Redesigning an antibody interface against a DUF4878 protein

The target was a DUF4878 domain-containing protein from the Bacteroidota/Chlorobiota group, possibly a single domain of it: MKYMFLLLLLIAGCELIRIGPNSSGVIILSRETSIGSVYLFKAELDSNNSHAAVQILAKSDGTKYLARERYEMQSEMERLGRILANRTISLYRTDTLQNDSHRIILEFDYLKTYIFTTKKIDNQWYIVDIQNDKQ

The starting binder was an antibody Fv: VH: QVQLQQPGSELVRPGASVKLSCKASGYDFDDFDFHWVKQRPGQGLEWIGNIYESSGDTNYNEKFKRKATLTVDTSSNTAYMELSSLTSEDSAVYFCTVGRPVYWGQGTSVTVSS VL: DVVMTQTPLSLPVSLGDQASISCRSSQSLVDKYFPSLLHWYLQKPGQSPKLLIYKVSNRFSGVPDRFSGSGSGTDFTLKISRVEAEDLGVYFCSQVIYEPYTFGGGTKLEIK

Modelled complex:
């Protein structure tokens, strides 16, 4: 029996949540926190929603993408979705880099590590870089 | 879940070579990192090396550079290790693994009969 | 090569006892993104090793919470709060920071 209905119930005007890995608590899927923005991005990839996933991205200099740039990025989001969608986040760590800049390190399925650089722009967190850590 | 299928045993003659296989299934990763580990009876574990499925790039433990050759067939998600110039020192169980290691195959027991 | 030294080599226990296994590295195990890439495995007779604890203190999927890991630098410990029959076997630590990756010599957890 699947208990995905908690996520669906929260869509009705409440915050989306996920249970963090290894008893790390509840993560709110929103751009209000750096970890929340990355979990929201993953959730949009899980839903095959490249359009919404692109909205969580911003430029490394802290400026937002133009609509044309977002459109051009959708095929890259579809490619990332084929890699990351429906994989379990088995561990995460948040590192503070500078004022309003965090590195979110995710481990998928105990195997693959991806590093998300996030910045706070206009009081919301965006992803400005995504790297695969090939160890 | 990732599953790694290895043949159970190989019987080989001294001086010959053997090619061990490891077929991965259960996930659709774009890059498996296959590792190989040796365990002789009553002894510890030795890392032999690894190969990245997507690039074919390899890293070897210096002890095994002249003994082992790692290859991969990406179309079948199968990694191979060829052991050359076999001696009794090569009689061992050889595990394939992914994730340094996270998932282990059941191992192939190689017996080098004199 | 980084030498991984486990103690004790044999650890006889009664069921329900706490058990503690030490693993020491010849070099500090510092990683760029995680505290240390130090892992613990259990190998039962006739089986392959199975991951228990990875990156010092994180339990792998399905591992009971009676298993815990700790340590930093060169000194690491695996603890089992209440040993059960299914916990018997040989425990290995490993480091996966410096090539060649190396394993401890093993600790056999066995009934008194």

The site was a face of the target's strands, including L91, R93, I105, E107 and K112, together with loop residues R87, D109 and Y110 and the C-terminal tail, D133 to Q135. Binder residues below carry HC (heavy chain) or LC (light chain), and bare residue names are the target's. Numbering is sequential along each chain, not an antibody scheme.

None of these antibodies was made or assayed, and all structures and binding effects are predictions. Each step was compared with the reference, the best design up to that point.

The first step, LC Y54->R, scored far below the starting design. This framework tyrosine had hydrogen-bonded to E107 and the backbone of S90 while resting against E107 and Y110. Arginine might seem a natural partner for a glutamate, but it left no reliable model of the complex. The position probably needed a rigid ring with a polar tip, so tyrosine stayed.

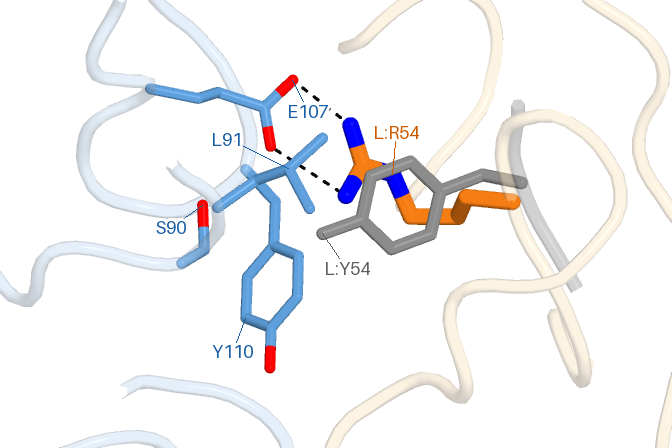
LC Y54->R near S90, L91, E107 and Y110, with the old side chain gray, the new one orange and target residues blue. In every panel, a dashed line is a polar contact in that particular model; the description keeps to bonds found in a majority of the models.

HC F32->V/D33->Y scored above the reference. Neither original CDR-H1 residue had held a steady contact, whereas the valine met K112 and the tyrosine lay against K134 and Q135. Nearby, HC F29 let go of R87 and K112, while HC D28 gained a salt bridge and a backbone hydrogen bond to K112. The reshaped loop seemed to fit better, though neither swap was tried alone. Both were kept.

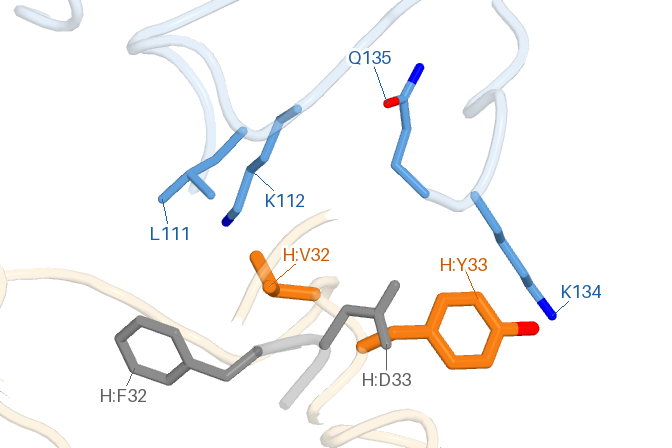
HC F32->V/D33->Y beside L111, K112, K134 and Q135.

HC Y27->W came in above that design and became the reference. The tyrosine had touched R87, D109, L111 and K112. Tryptophan kept those neighbors, added F108, and traded a hydrogen bond to D109 for one to the backbone of I83. HC G26 also gained a backbone hydrogen bond to R87, and HC D31 a salt bridge to K112. The larger ring probably filled this niche more fully while still offering a hydrogen-bond donor.

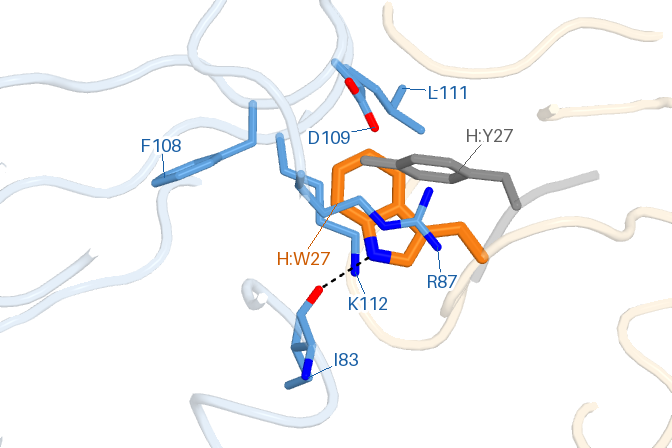
HC Y27->W among I83, R87, F108, D109, L111 and K112.

Next came HC S54->G with LC F34->W/E99->L, which scored above the reference and was carried forward. In CDR-L1, phenylalanine had covered L91 and I105, and tryptophan spread further across the strands to R93, E107 and T113. The other swapped positions made no steady contact before or after. The broader ring was the likeliest contributor, but it was not isolated. Meanwhile HC W27 switched its hydrogen bond back to D109 and slipped off F108.

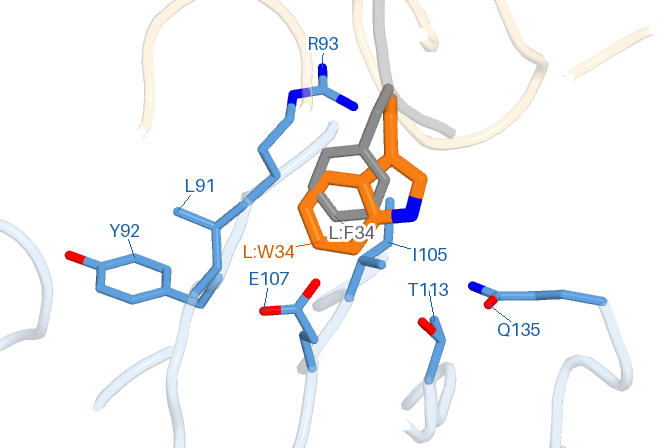
LC F34->W over L91, Y92, R93, I105, E107 and T113.

HC R100->K scored below the reference and was dropped. Like the arginine, this CDR-H3 lysine lay against Q135, and it even added a hydrogen bond to that residue's backbone. Elsewhere, LC S61 lost its backbone hydrogen bond to Y110. The local contacts did not explain the decline.

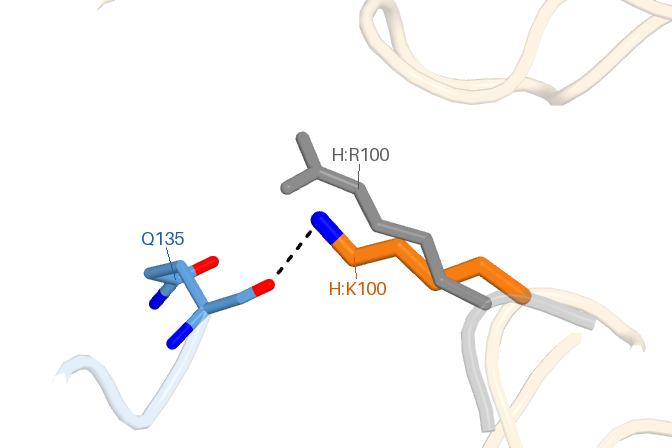
HC R100->K next to Q135.

The same swap within a larger set, HC E53->L/R100->K/P101->L with LC V96->A, scored above the reference, and the whole set was kept. The lysine now only grazed D133 to Q135, and the other positions had no steady contact in either form. HC W27 regained F108 and its bond to I83 at the expense of the bond to D109, and HC G26 again reached R87. Since lysine alone had scored lower, the gain probably came from its companions or the combination, perhaps through loop shape.

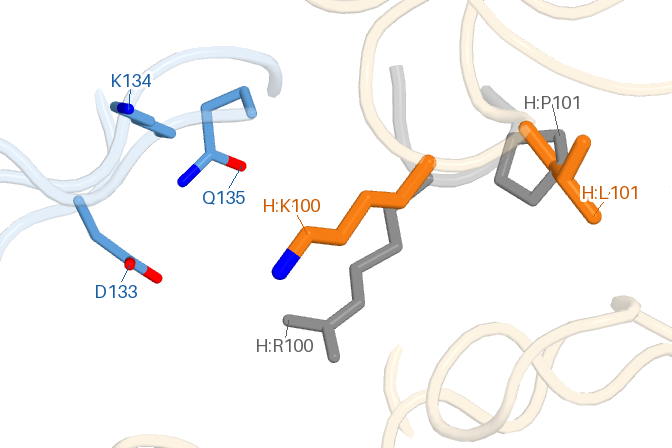
HC R100->K/P101->L near D133, K134 and Q135.

HC D28->N/Y103->N with LC K55->H/S61->Y fell far below the new reference. HC N28 lost the aspartate's salt bridge and backbone hydrogen bond to K112. HC Y103 had leaned on Y110 and bonded to the backbone of D109, whereas asparagine offered only a bond to the backbone of Y110. LC H55 reduced a salt bridge with E107 to a hydrogen bond, and LC Y61 lost the serine's backbone bond to Y110. With so many anchors altered, no single swap could be blamed.

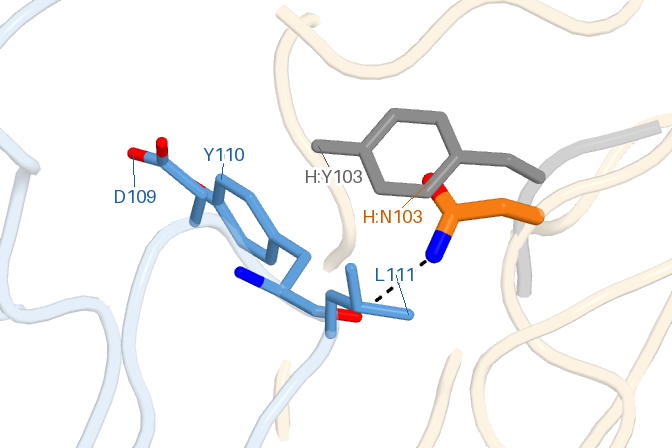
HC Y103->N beside D109, Y110 and L111.

HC S55->N with LC S36->A scored about level with the reference, which stayed in place. Neither position engaged the target before or after, and a new contact between HC Y33 and K134 brought no clear benefit.

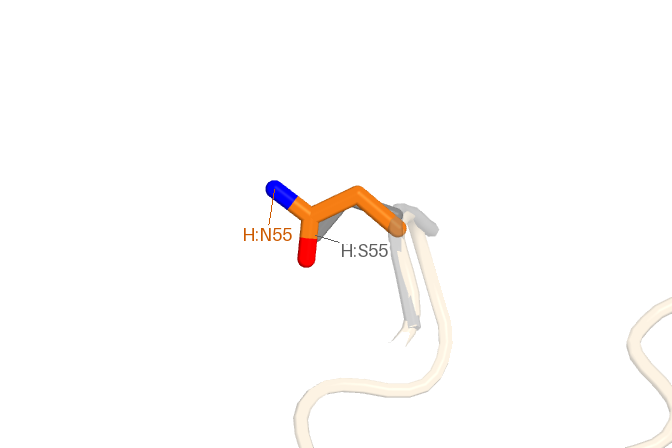
HC S55->N, with no target residue close enough to draw.

On its own, LC S36->A also left the ranking essentially unchanged and was not kept. Neither serine nor alanine held a target contact, so the hydroxyl appeared dispensable.

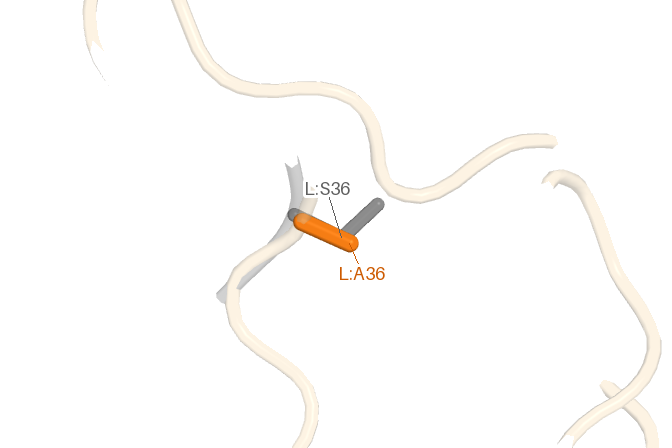
LC S36->A, with no target residue near enough to show.

HC G26->I/D31->E with LC Y33->E/K55->R landed far below the reference. HC I26 lost the glycine's backbone bond to R87. HC D31 had formed a salt bridge with K112, a hydrogen bond with N132 and a backbone pairing with Q135, but the longer glutamate managed only a backbone bond to K112. LC E33 kept its backbone bond to R93 yet gave up the tyrosine's cover of I105, I115 and D133, a hydrophobic and acidic patch likely to disfavor a carboxylate. LC R55 preserved the salt bridge to E107, making it the least obvious suspect.

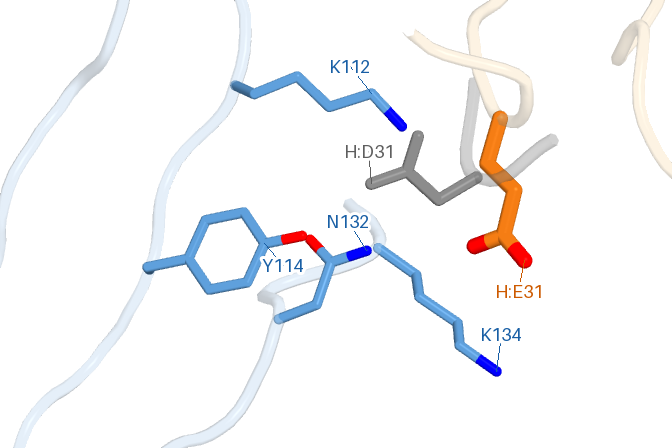
HC D31->E near K112, Y114, N132 and K134.

Below the reference, too, was HC G26->V/D31->S/Y103->G. Valine lost the bond to R87, as isoleucine had, hinting that a branched side chain did not suit this turn. Serine replaced the aspartate's polar network with just a backbone bond to K112, and glycine abandoned D109 and Y110. HC D28 also came away from K112. A new salt bridge between HC K100 and D133 evidently did not compensate.

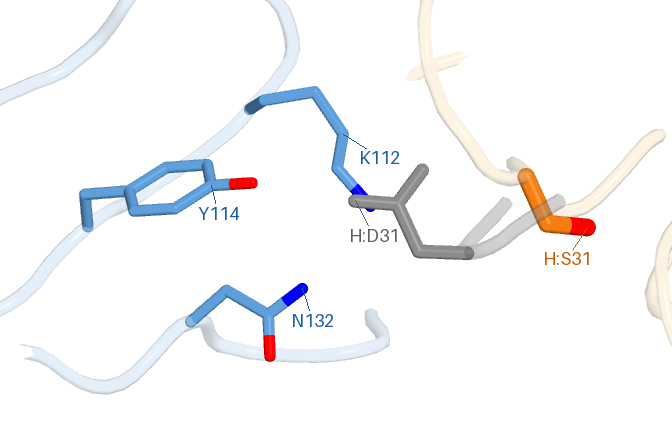
HC D31->S near K112, Y114 and N132.

HC Y52->E/Y103->N with LC Y33->H scored below the reference. HC E52 added a salt bridge to K134, which the tyrosine had simply rested on, and LC H33 retained the contacts with R93, I105, I115 and D133. HC N103, however, again lost the ring contact with Y110, and HC D28 lost its salt bridge to K112. Those losses may have outweighed the new charge pair.

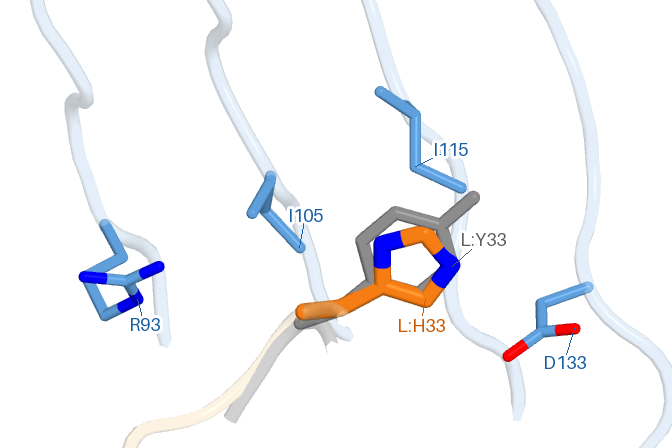
LC Y33->H against R93, I105, I115 and D133.

HC V32->T with LC Y33->F/R59->T ranked below the reference. The valine, which by now sat against L111, gave way to a polar threonine that merely brushed K112 and Q135. LC F33 matched the tyrosine's contacts, and LC position 59 was marginal with either residue. Losing the hydrophobic contact with L111 was a plausible cause, as was the loss of the salt bridge from HC D28 to K112.

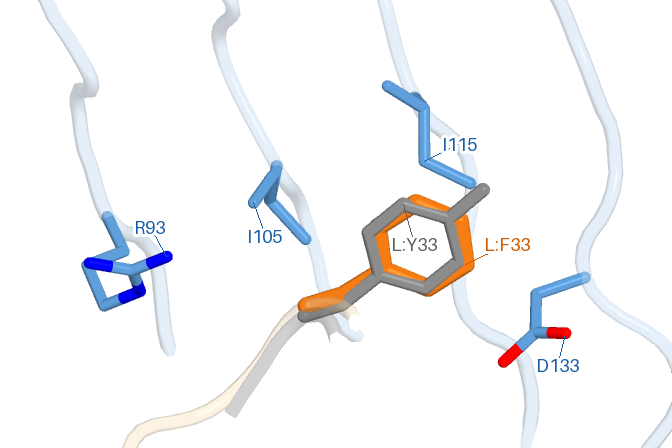
LC Y33->F against R93, I105, I115 and D133.

LC L37->S/I97->D tied roughly with the reference and was not adopted. Both swaps made hydrophobic residues polar, but neither position steadily touched the target. LC P35 slipped off R93 at no apparent cost.

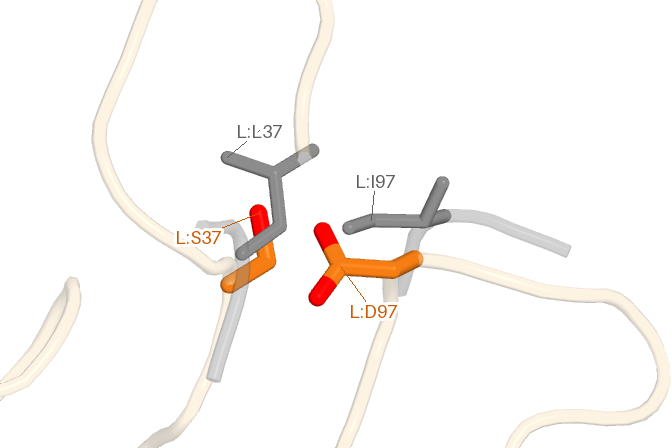
LC L37->S/I97->D, with no target residue close enough to draw.

HC D28->W with LC Y33->M/S61->K scored on a par with the reference, which was retained. HC W28 gave up the salt bridge to K112 but kept the backbone bond and gained contact with I83. LC M33 covered the same patch as tyrosine, suggesting that an aromatic ring was not essential there. LC K61 preserved the serine's packing and backbone bond with Y110. Opposing effects could have canceled, but these positions seemed tolerant while their backbone bonds survived.

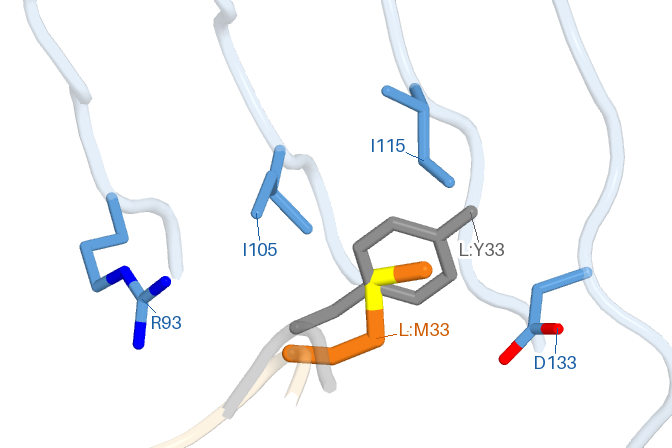
LC Y33->M against R93, I105, I115 and D133.

HC D31->P/V98->I scored below the reference. Isoleucine firmed up the valine's faint contact with L111, and HC D30 picked up K112 and Y114. Proline, like glutamate and serine before it, was left with only a backbone bond to K112, and HC W27 lost I83 and F108. A disturbed CDR-H1 was the likelier explanation.

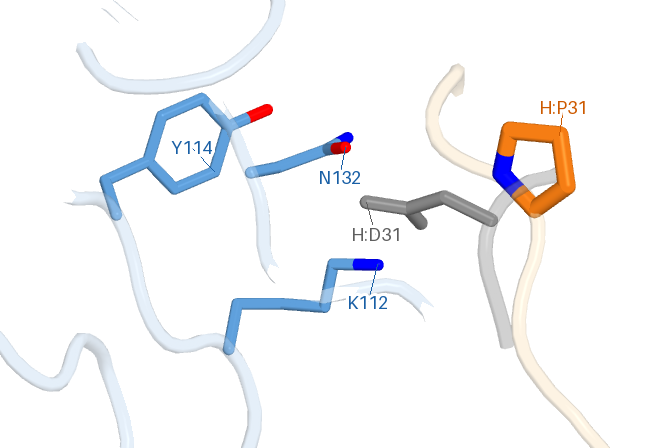
HC D31->P near K112, Y114 and N132.

HC D28->P placed below the reference. Proline touched I83 but lost both the salt bridge and the backbone bond to K112, while HC W27 and HC D31 lost their bonds to I83 and Q135. Tryptophan had also lacked the charge, in a design that held level, so the backbone bond and loop geometry probably mattered more. Asparagine had lost that bond too.

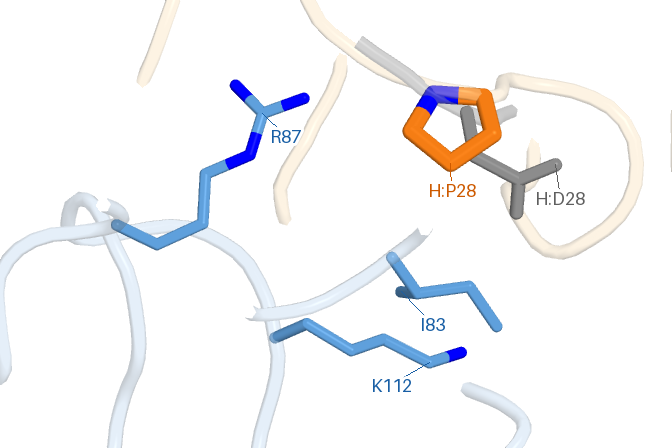
HC D28->P near I83, R87 and K112.

The best design was the reference set in the sixth step. It carried HC Y27->W/F32->V/D33->Y/E53->L/S54->G/R100->K/P101->L and LC F34->W/V96->A/E99->L, and it scored far above the start, with a confidently predicted interface.

Its sequence was: VH: QVQLQQPGSELVRPGASVKLSCKASGWDFDDVYFHWVKQRPGQGLEWIGNIYLGSGDTNYNEKFKRKATLTVDTSSNTAYMELSSLTSEDSAVYFCTVGKLVYWGQGTSVTVSS VL: DVVMTQTPLSLPVSLGDQASISCRSSQSLVDKYWPSLLHWYLQKPGQSPKLLIYKVSNRFSGVPDRFSGSGSGTDFTLKISRVEAEDLGVYFCSQAIYLPYTFGGGTKLEIK

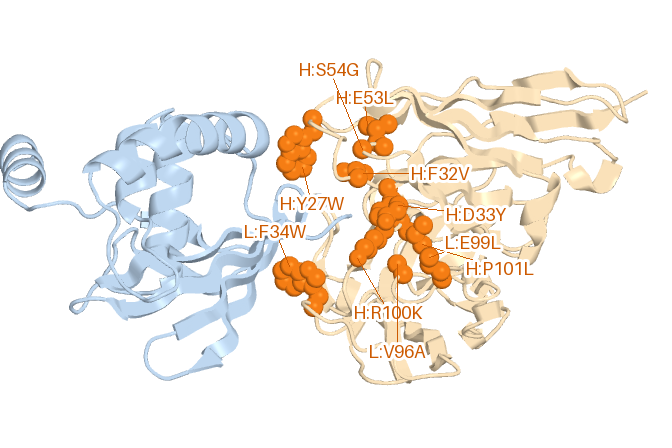
The whole final complex, with the target pale blue, the binder pale orange and side chains that differ from the start as orange spheres.

Against this target, the predictions favored large aromatic side chains at the main anchors: tryptophan at HC 27 between I83, R87 and F108, tryptophan at LC 34 across L91 and I105, and tyrosine at LC 54 against S90, E107 and Y110. The best design also had tyrosine at HC 103 beside Y110 and a positive charge at LC 55 facing E107. LC 33 appeared to need a sizable uncharged side chain over I105 and I115.

In CDR-H1, the models favored glycine at HC 26, a backbone able to bond to K112 at HC 28, aspartate at HC 31 for K112 and N132, valine at HC 32 against L111, and tyrosine at HC 33 along Q135. Several of these preferences rested on combined swaps and were therefore less certain.

The clearest things to avoid were arginine at LC 54 and proline at HC 28. Designs with a branched residue at HC 26, a replacement for HC D31, a small residue at HC 103 or an acid at LC 33 also scored lower. An extra salt bridge to the target's tail did not make up for lost anchors in predicted binding.